The target is the 50S ribosomal protein L7ae from Bacillota, a member of a family of RNA-binding proteins.

Target sequence: MNSGALWMASKVANTLGLAKRAGFVLVGSKMMDGIRTRKLSAVILATDASERTKKVVNDKCRYYEIPCYEHLSMPELSSALGFSHIAAVGITDEGFAKLAAASIEMR

The binder is an antibody Fv with heavy (HC) and light (LC) chains, starting from: VH: EVQLQQSGAELVRPGALVKLSCKASGFTLATQVIHWVKQRPEQGLELIGWILALDRFIIYDPKFQDKASITADTSSNTAYLQLSSLTSEDTAVYYCARVDEDGNMYWGQGTTLTVSS VL: DIKMTQSPSSMSASLGESVTITCKASRDIKKNISWYQQKPWKSPKTLIYYGDELADGVPSRFSGSGSGQDYSLTISSLESDDTATYYCLQRVTLLLTFGSGTKLELK

Co-folded model of the target and the binder:
Amino acid sequence: MNSGALWMASKVANTLGLAKRAGFVLVGSKMMDGIRTRKLSAVILATDASERTKKVVNDKCRYYEIPCYEHLSMPELSSALGFSHIAAVGITDEGFAKLAAASIEMR
Amino acid sequence: EVQLQQSGAELVRPGALVKLSCKASGFTLATQVIHWVKQRPEQGLELIGWILALDRFIIYDPKFQDKASITADTSSNTAYLQLSSLTSEDTAVYYCARVDEDGNMYWGQGTTLTVSS
Amino acid sequence: DIKMTQSPSSMSASLGESVTITCKASRDIKKNISWYQQKPWKSPKTLIYYGDELADGVPSRFSGSGSGQDYSLTISSLESDDTATYYCLQRVTLLLTFGSGTKLELK
């Protein structure tokens, strides 16, 4: 079983952890409200989120013109942010949003 | 009780170097962002930079890149601001401030630095 | 670098009145603005974050509003304890910038 690769934080995961500790991350209802009120610079949506969740988040981000990236599994995202079960995260800070997007695009 | 205790007032000569301290109690300094902010009466509040020691992340405002050095000592739960090549423009009150995960800032009491010939 | 233009620089008002302090950002900051109160000889205290969210323990007579580039702090039912300097601060980028401050005096 490849345990080492699952626990190694990616560049995106490290960026999200830093952003959370710096107070630039919204999750749950605060994230959804942040999309609606356009407080967010980006959303990271887990690749294995349910189809209902993906539809809701993608539709809202498209409507409110928030960049949305499908990246990281739910376990990776939850572990990076220290939550037990999350499917998406919002980033308010443009610097962290840009850094996360650049890391995703290098793949 | 959560507190940031800053070092005492400093009176220094131009060209000198000074190191100001900010000791955290009631929380682990390394896990939270510590900002350093300069305040002059006529100039208001200016960000110098901030550190998140756990992540080894430090950023400076370009105006202070050649003036300031921000460090932290996790064993003493203390952040530091070092200022070099001091001039009268560096006379100010210097604050450290922590930022929680909700983005609220909590400020130390400030350290007055006077640069006088 | 984001410039925060705060006005007025100073003002006087009577007990029980309402006052409004404004900040204009040099570009859209997506409600990532905070308001601080600094009383004489004291360090700053947070009043509002994310444009309109009241910080814990702050009276509801303080309120924030605005979007895009234009933001306001309103203080209703002024009390003598409200004599202070008020600052806005943007947190949409890693390098925070402050408004120049508004000195409020009660007559």

Numbering is sequential along each chain, and residues without an HC or LC label belong to the target. The site comprises a helix bearing L18, K20, R21 and A22, the following loop through F24, a loop around K39, and the stretch from T92 to F96. All structures and changes in binding described here are computed rather than measured.

## Round 1: HC position 103

The mutation is G to D at HC position 103, where the CDR-H3 glycine grazes G23. The predicted change in binding is a large decrease, and the starting design remains the baseline. No reliable pose emerges, so contacts cannot explain the loss, though there may be little room for a charged side chain.

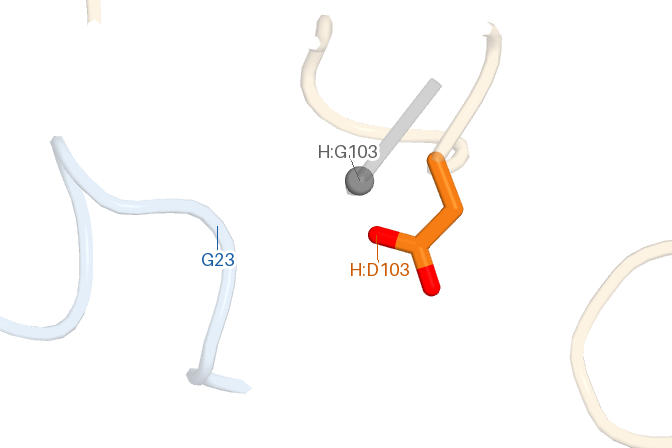
G to D at HC position 103 beside G23, with the old residue gray, the new one orange and the target blue. In every panel, a dashed line is a polar contact in that particular model; some don't hold up in repeat predictions, and the text doesn't count them.

## Round 2: LC position 50

Y to N at LC position 50 replaces a CDR-L2 ring resting against K39 and T92. Interaction with the target is predicted to be disfavoured, so tyrosine stays. The new residue makes a backbone hydrogen bond with K39, which apparently cannot replace the ring's broad packing.

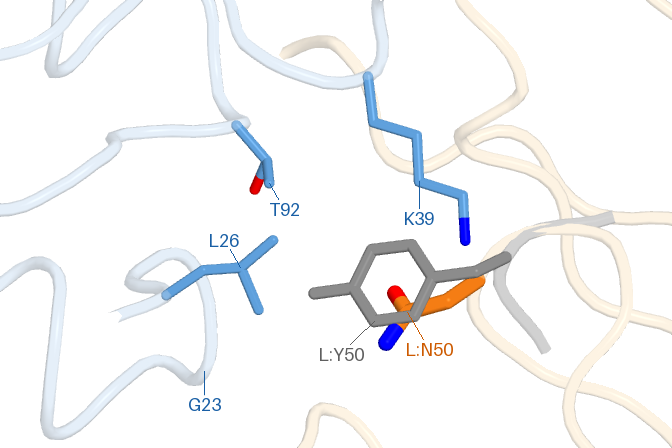
Y to N at LC position 50, with G23, L26, K39 and T92.

## Round 3: HC position 55

D to Y at HC position 55 replaces a CDR-H2 aspartate that touches L18 and forms a salt bridge with R21. Modelled engagement intensifies, and this variant becomes the baseline. Tyrosine lies along N14, G17, L18 and R21, while hydrogen bonds appear from the HC T31 backbone to R21 and from LC R91 to the G23 backbone. Wider coverage of the helix plausibly outweighs the lost charge pair.

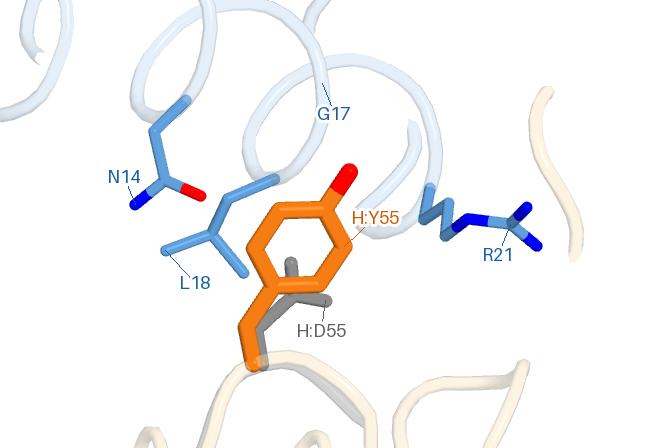
D to Y at HC position 55, with N14, G17, L18 and R21.

## Round 4: HC position 52

L to V at HC position 52 shortens a CDR-H2 side chain contacting L18 and R21. With this mutation, binding is expected to weaken, and leucine is retained. Valine reaches only L18, and HC L54 also loses R21, suggesting that leucine's length supports the loop's fit against the helix.

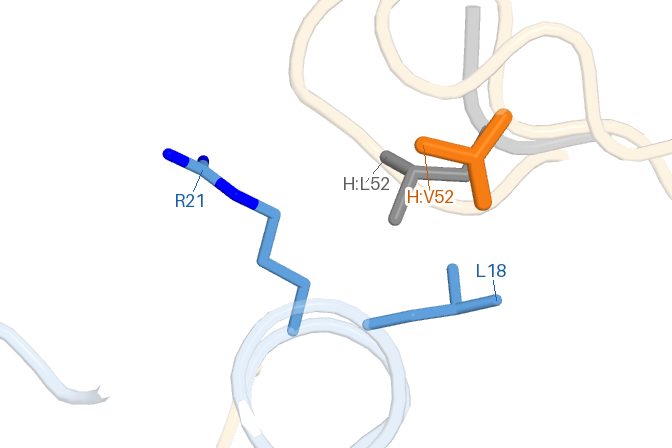
L to V at HC position 52, with L18 and R21.

## Round 5: HC positions 55 and 101

Y to N at HC position 55 accompanies E to N at HC position 101. The tyrosine covers N14, G17, L18 and R21; the CDR-H3 glutamate touches K20 and R21 and pairs with the charge of K20. The variant is predicted to perform far worse than the baseline and is dropped. It cannot be placed confidently on the target, and this round cannot separate the two effects.

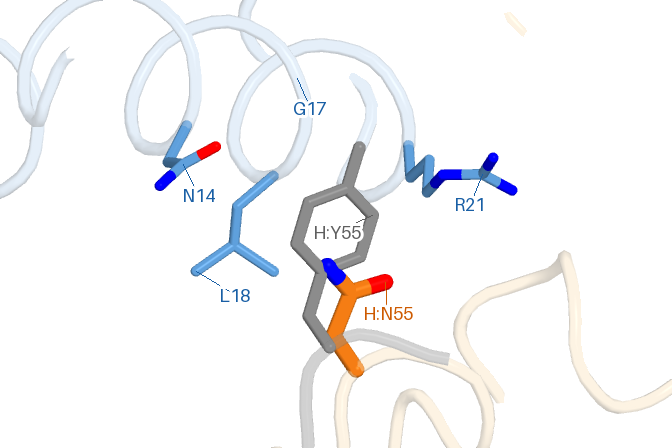
Y to N at HC position 55, with N14, G17, L18 and R21.

## Round 6: HC position 33

V to A at HC position 33 trims a CDR-H1 residue sitting against A22. This is a large predicted gain for binding and is carried forward. Alanine still touches A22, while HC W50 now reaches A22 and F24, and HC L52 reaches A22. The smaller residue seems to let its neighbours settle closer, although the HC T31 hydrogen bond disappears.

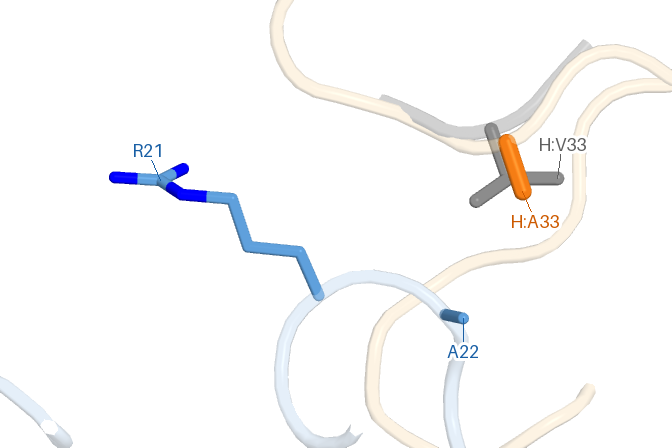
V to A at HC position 33, with R21 and A22.

## Round 7: LC positions 50 and 93

Y to P at LC position 50 comes with T to D at LC position 93. The tyrosine contacts L26, K39 and T92, whereas the CDR-L3 threonine brushes F24, D93 and E94. The computed change in binding is a decrease, and neither is kept.

Proline scarcely reaches K39. The aspartate residue makes backbone hydrogen bonds with D93 and G95 but brings negative charge near D93 and E94. LC K31 and LC E53 lose K39, and HC Y55 loses R21. Lost packing and repulsion may both contribute.

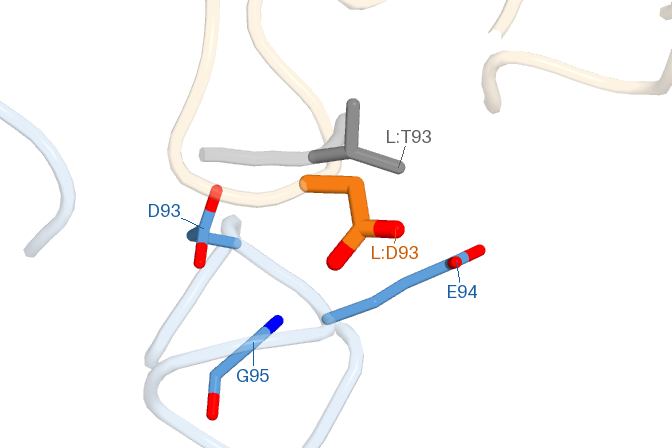
T to D at LC position 93, with target D93, E94 and G95.

## Round 8: HC position 55 and LC position 92

Y to D at HC position 55 removes the ring lying along the helix, while V to Y at LC position 92 replaces a CDR-L3 valine that meets E94 through packing and a backbone-to-backbone hydrogen bond. Interaction is predicted to be favoured, and both mutations enter the baseline.

Aspartate touches L18 and restores the R21 salt bridge, and LC Y92 keeps both E94 contacts. HC F57 loses F96, and LC K30 loses S41 and E94. These contacts do not clearly explain the gain, and neither mutation can be credited alone.

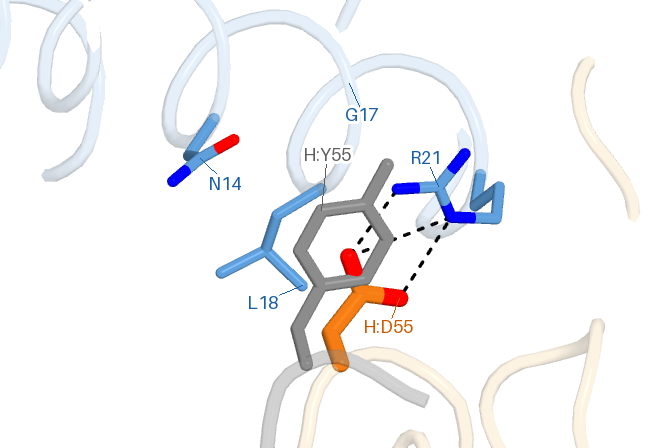
Y to D at HC position 55, with N14, G17, L18 and R21.

## Round 9: HC position 101

E to N at HC position 101, now alone, removes the glutamate that touches R21 and salt-bridges K20. Predicted engagement persists essentially unchanged, and the baseline stands. Asparagine only skims K20, G23 and V25, while LC Y50 gains L26. The bridge appears dispensable, which points to HC N55 as the problem in round 5, albeit on a different baseline.

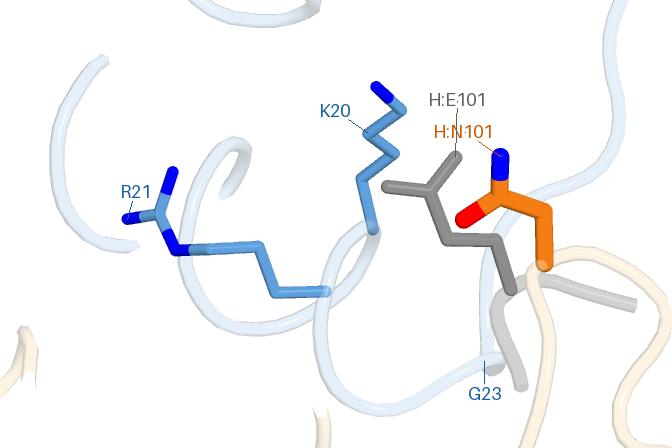
E to N at HC position 101, with K20, R21 and G23.

## Round 10: HC position 54

L to Y at HC position 54 enlarges a CDR-H2 residue lying against R21. With tyrosine introduced, binding is expected to stay about the same, so leucine remains. The ring also contacts only R21, apparently adding nothing useful.

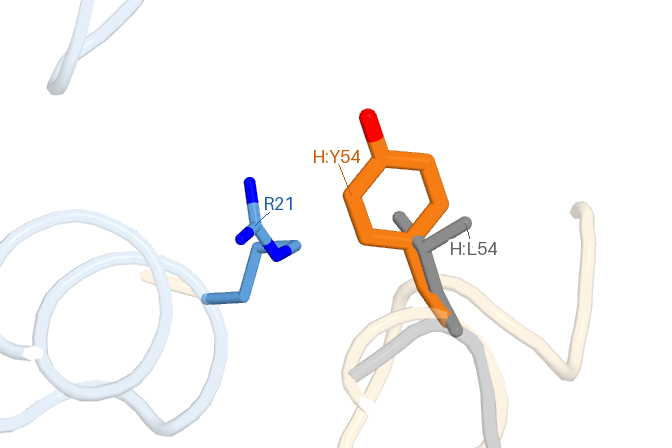
L to Y at HC position 54, with R21.

## Round 11: LC position 53

E to K at LC position 53 reverses a CDR-L2 charge paired with K39. The variant is modelled to perform worse than the baseline and is set aside. Lysine puts positive charge beside K39, probably turning attraction into repulsion, even though LC Y50 gains L26.

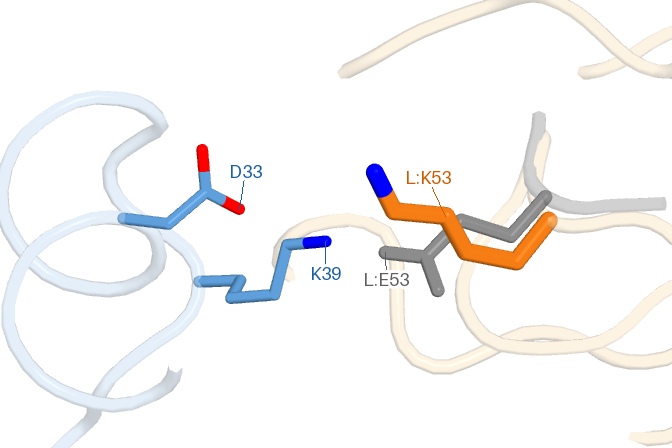
E to K at LC position 53, with target D33 and K39.

## Round 12: LC position 91

R to V at LC position 91 replaces a CDR-L3 arginine that hydrogen-bonds to the A22 and G23 backbone and leans on F24. This is a large predicted loss for binding, and arginine stays. Valine only grazes F24; HC A33 and HC L52 lose A22, and HC W50 loses F24. LC L94 gains a backbone hydrogen bond to D93, but the wider losses suggest that arginine anchors the packing of both chains.

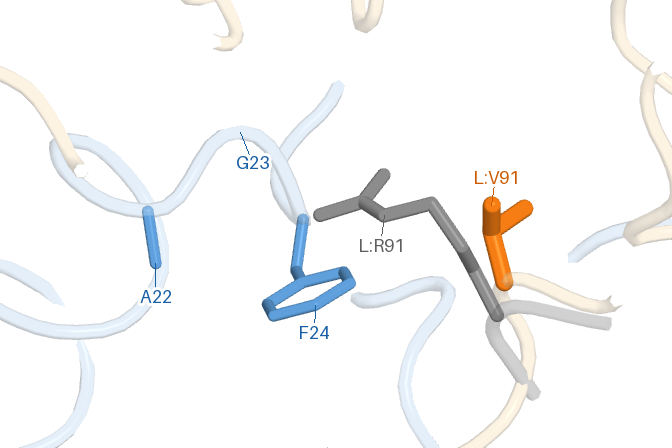
R to V at LC position 91, with A22, G23 and F24.

## Round 13: HC position 102

D to S at HC position 102 removes a CDR-H3 salt bridge to target K30. The predicted change in binding is negligible, leaving the baseline intact. Serine lightly touches G23, and LC Y50 gains L26. The bridge may contribute little, as is common where water competes for the charges.

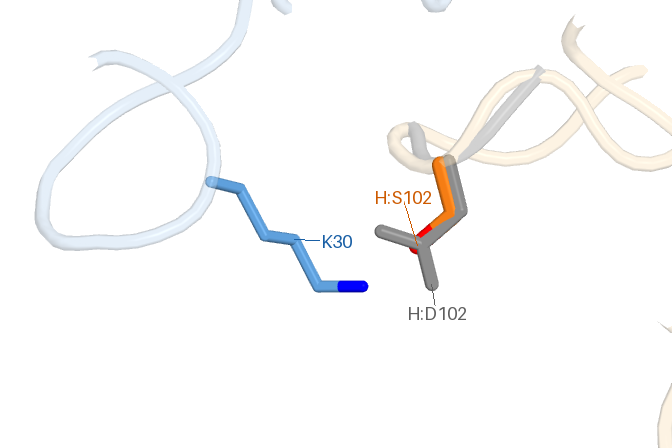
D to S at HC position 102, with target K30.

## Round 14: HC positions 101 and 103

E to S at HC position 101 joins G to D at HC position 103, replacing the glutamate against K20 and R21 and the glycine near G23. Interaction is predicted to be strongly disfavoured, and both are discarded.

Serine makes no lasting contact, and aspartate hardly meets G23. HC L54 loses R21, LC Y50 trades T92 for L26, and LC L94 trades G95 packing for a backbone hydrogen bond to D93. Given round 1, the aspartate is the likelier cause.

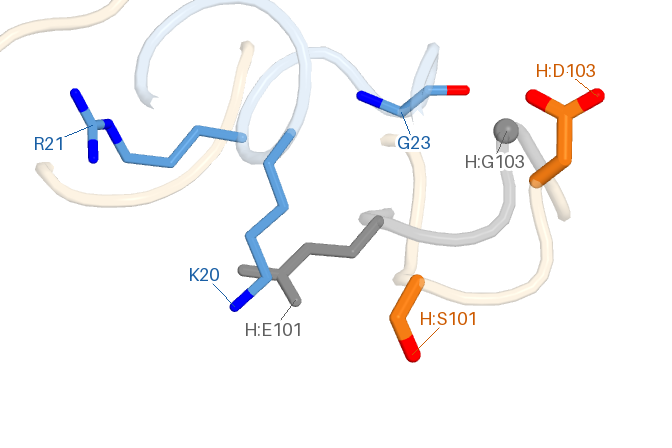
E to S at HC position 101 and G to D at HC position 103, with K20, R21 and G23.

## Round 15: LC position 31

K to R at LC position 31 alters a CDR-L1 residue resting on K39. Computed engagement holds roughly steady, and lysine is retained. Arginine keeps K39 and hydrogen-bonds to the T37 backbone, while HC F57 gains F96 and HC D102 loses its salt bridge. These changes may be minor or may cancel.

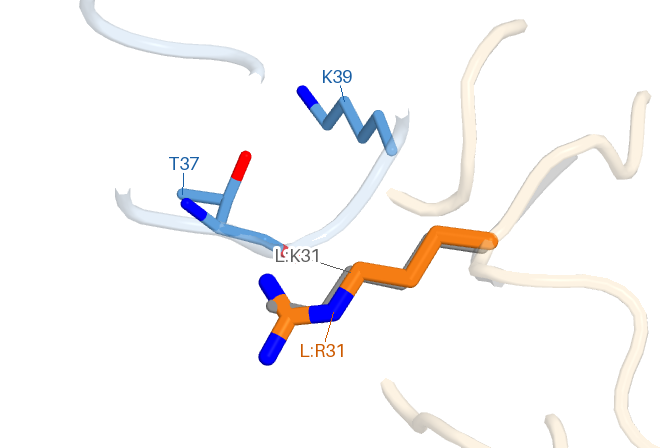
K to R at LC position 31, with T37 and K39.

## Round 16: HC position 101

E to Y at HC position 101 substitutes a ring for the glutamate that touches R21 and pairs with K20. The variant is predicted to perform on par with the baseline and is not adopted. Tyrosine contacts both residues without the salt bridge, as HC F57 gains F96 and LC Y50 gains L26. Again, the charge seems unnecessary.

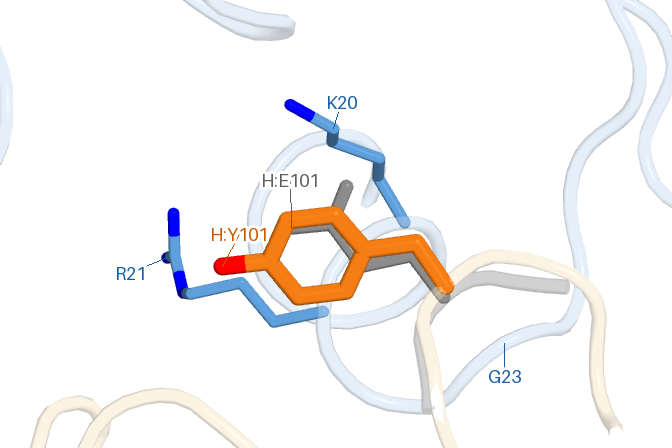
E to Y at HC position 101, with K20, R21 and G23.

## The resulting design

The best design comes from round 8 and is predicted to bind far better than the start. It carries V to A at HC position 33 and V to Y at LC position 92, with HC position 55 back at aspartate.

Final sequence: VH: EVQLQQSGAELVRPGALVKLSCKASGFTLATQAIHWVKQRPEQGLELIGWILALDRFIIYDPKFQDKASITADTSSNTAYLQLSSLTSEDTAVYYCARVDEDGNMYWGQGTTLTVSS VL: DIKMTQSPSSMSASLGESVTITCKASRDIKKNISWYQQKPWKSPKTLIYYGDELADGVPSRFSGSGSGQDYSLTISSLESDDTATYYCLQRYTLLLTFGSGTKLELK

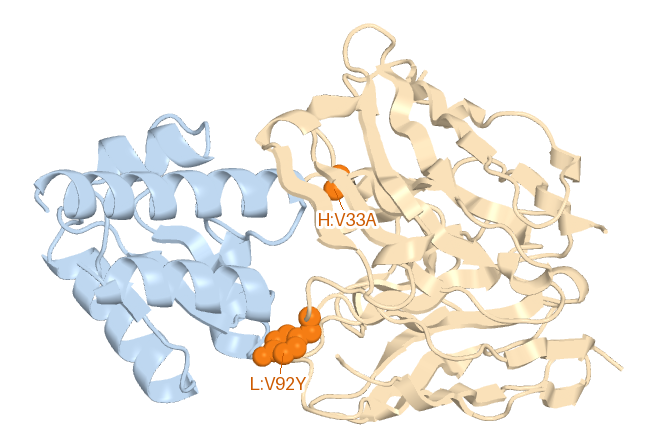
The final complex, with the target pale blue, the binder pale orange and side chains differing from the start as orange spheres.

The predictions favour a close fit around A22, G23 and F24: arginine at LC 91 to bond with the target backbone, and a small residue at HC 33 beside the hydrophobic HC W50 and HC L52. Near K39, they favour an aromatic ring at LC 50 and an acid at LC 53. HC 55 can meet the helix with tyrosine, or with aspartate when accompanied by LC Y92 against E94.

HC 54, HC 101, HC 102 and LC 31 tolerate the single mutations tried. The predictions argue against replacing HC G103 with aspartate, shortening HC L52 or LC R91, removing the LC Y50 ring, and placing positive charge at LC 53. Less certainly, they also disfavour asparagine at HC 55 and an acid at LC 93.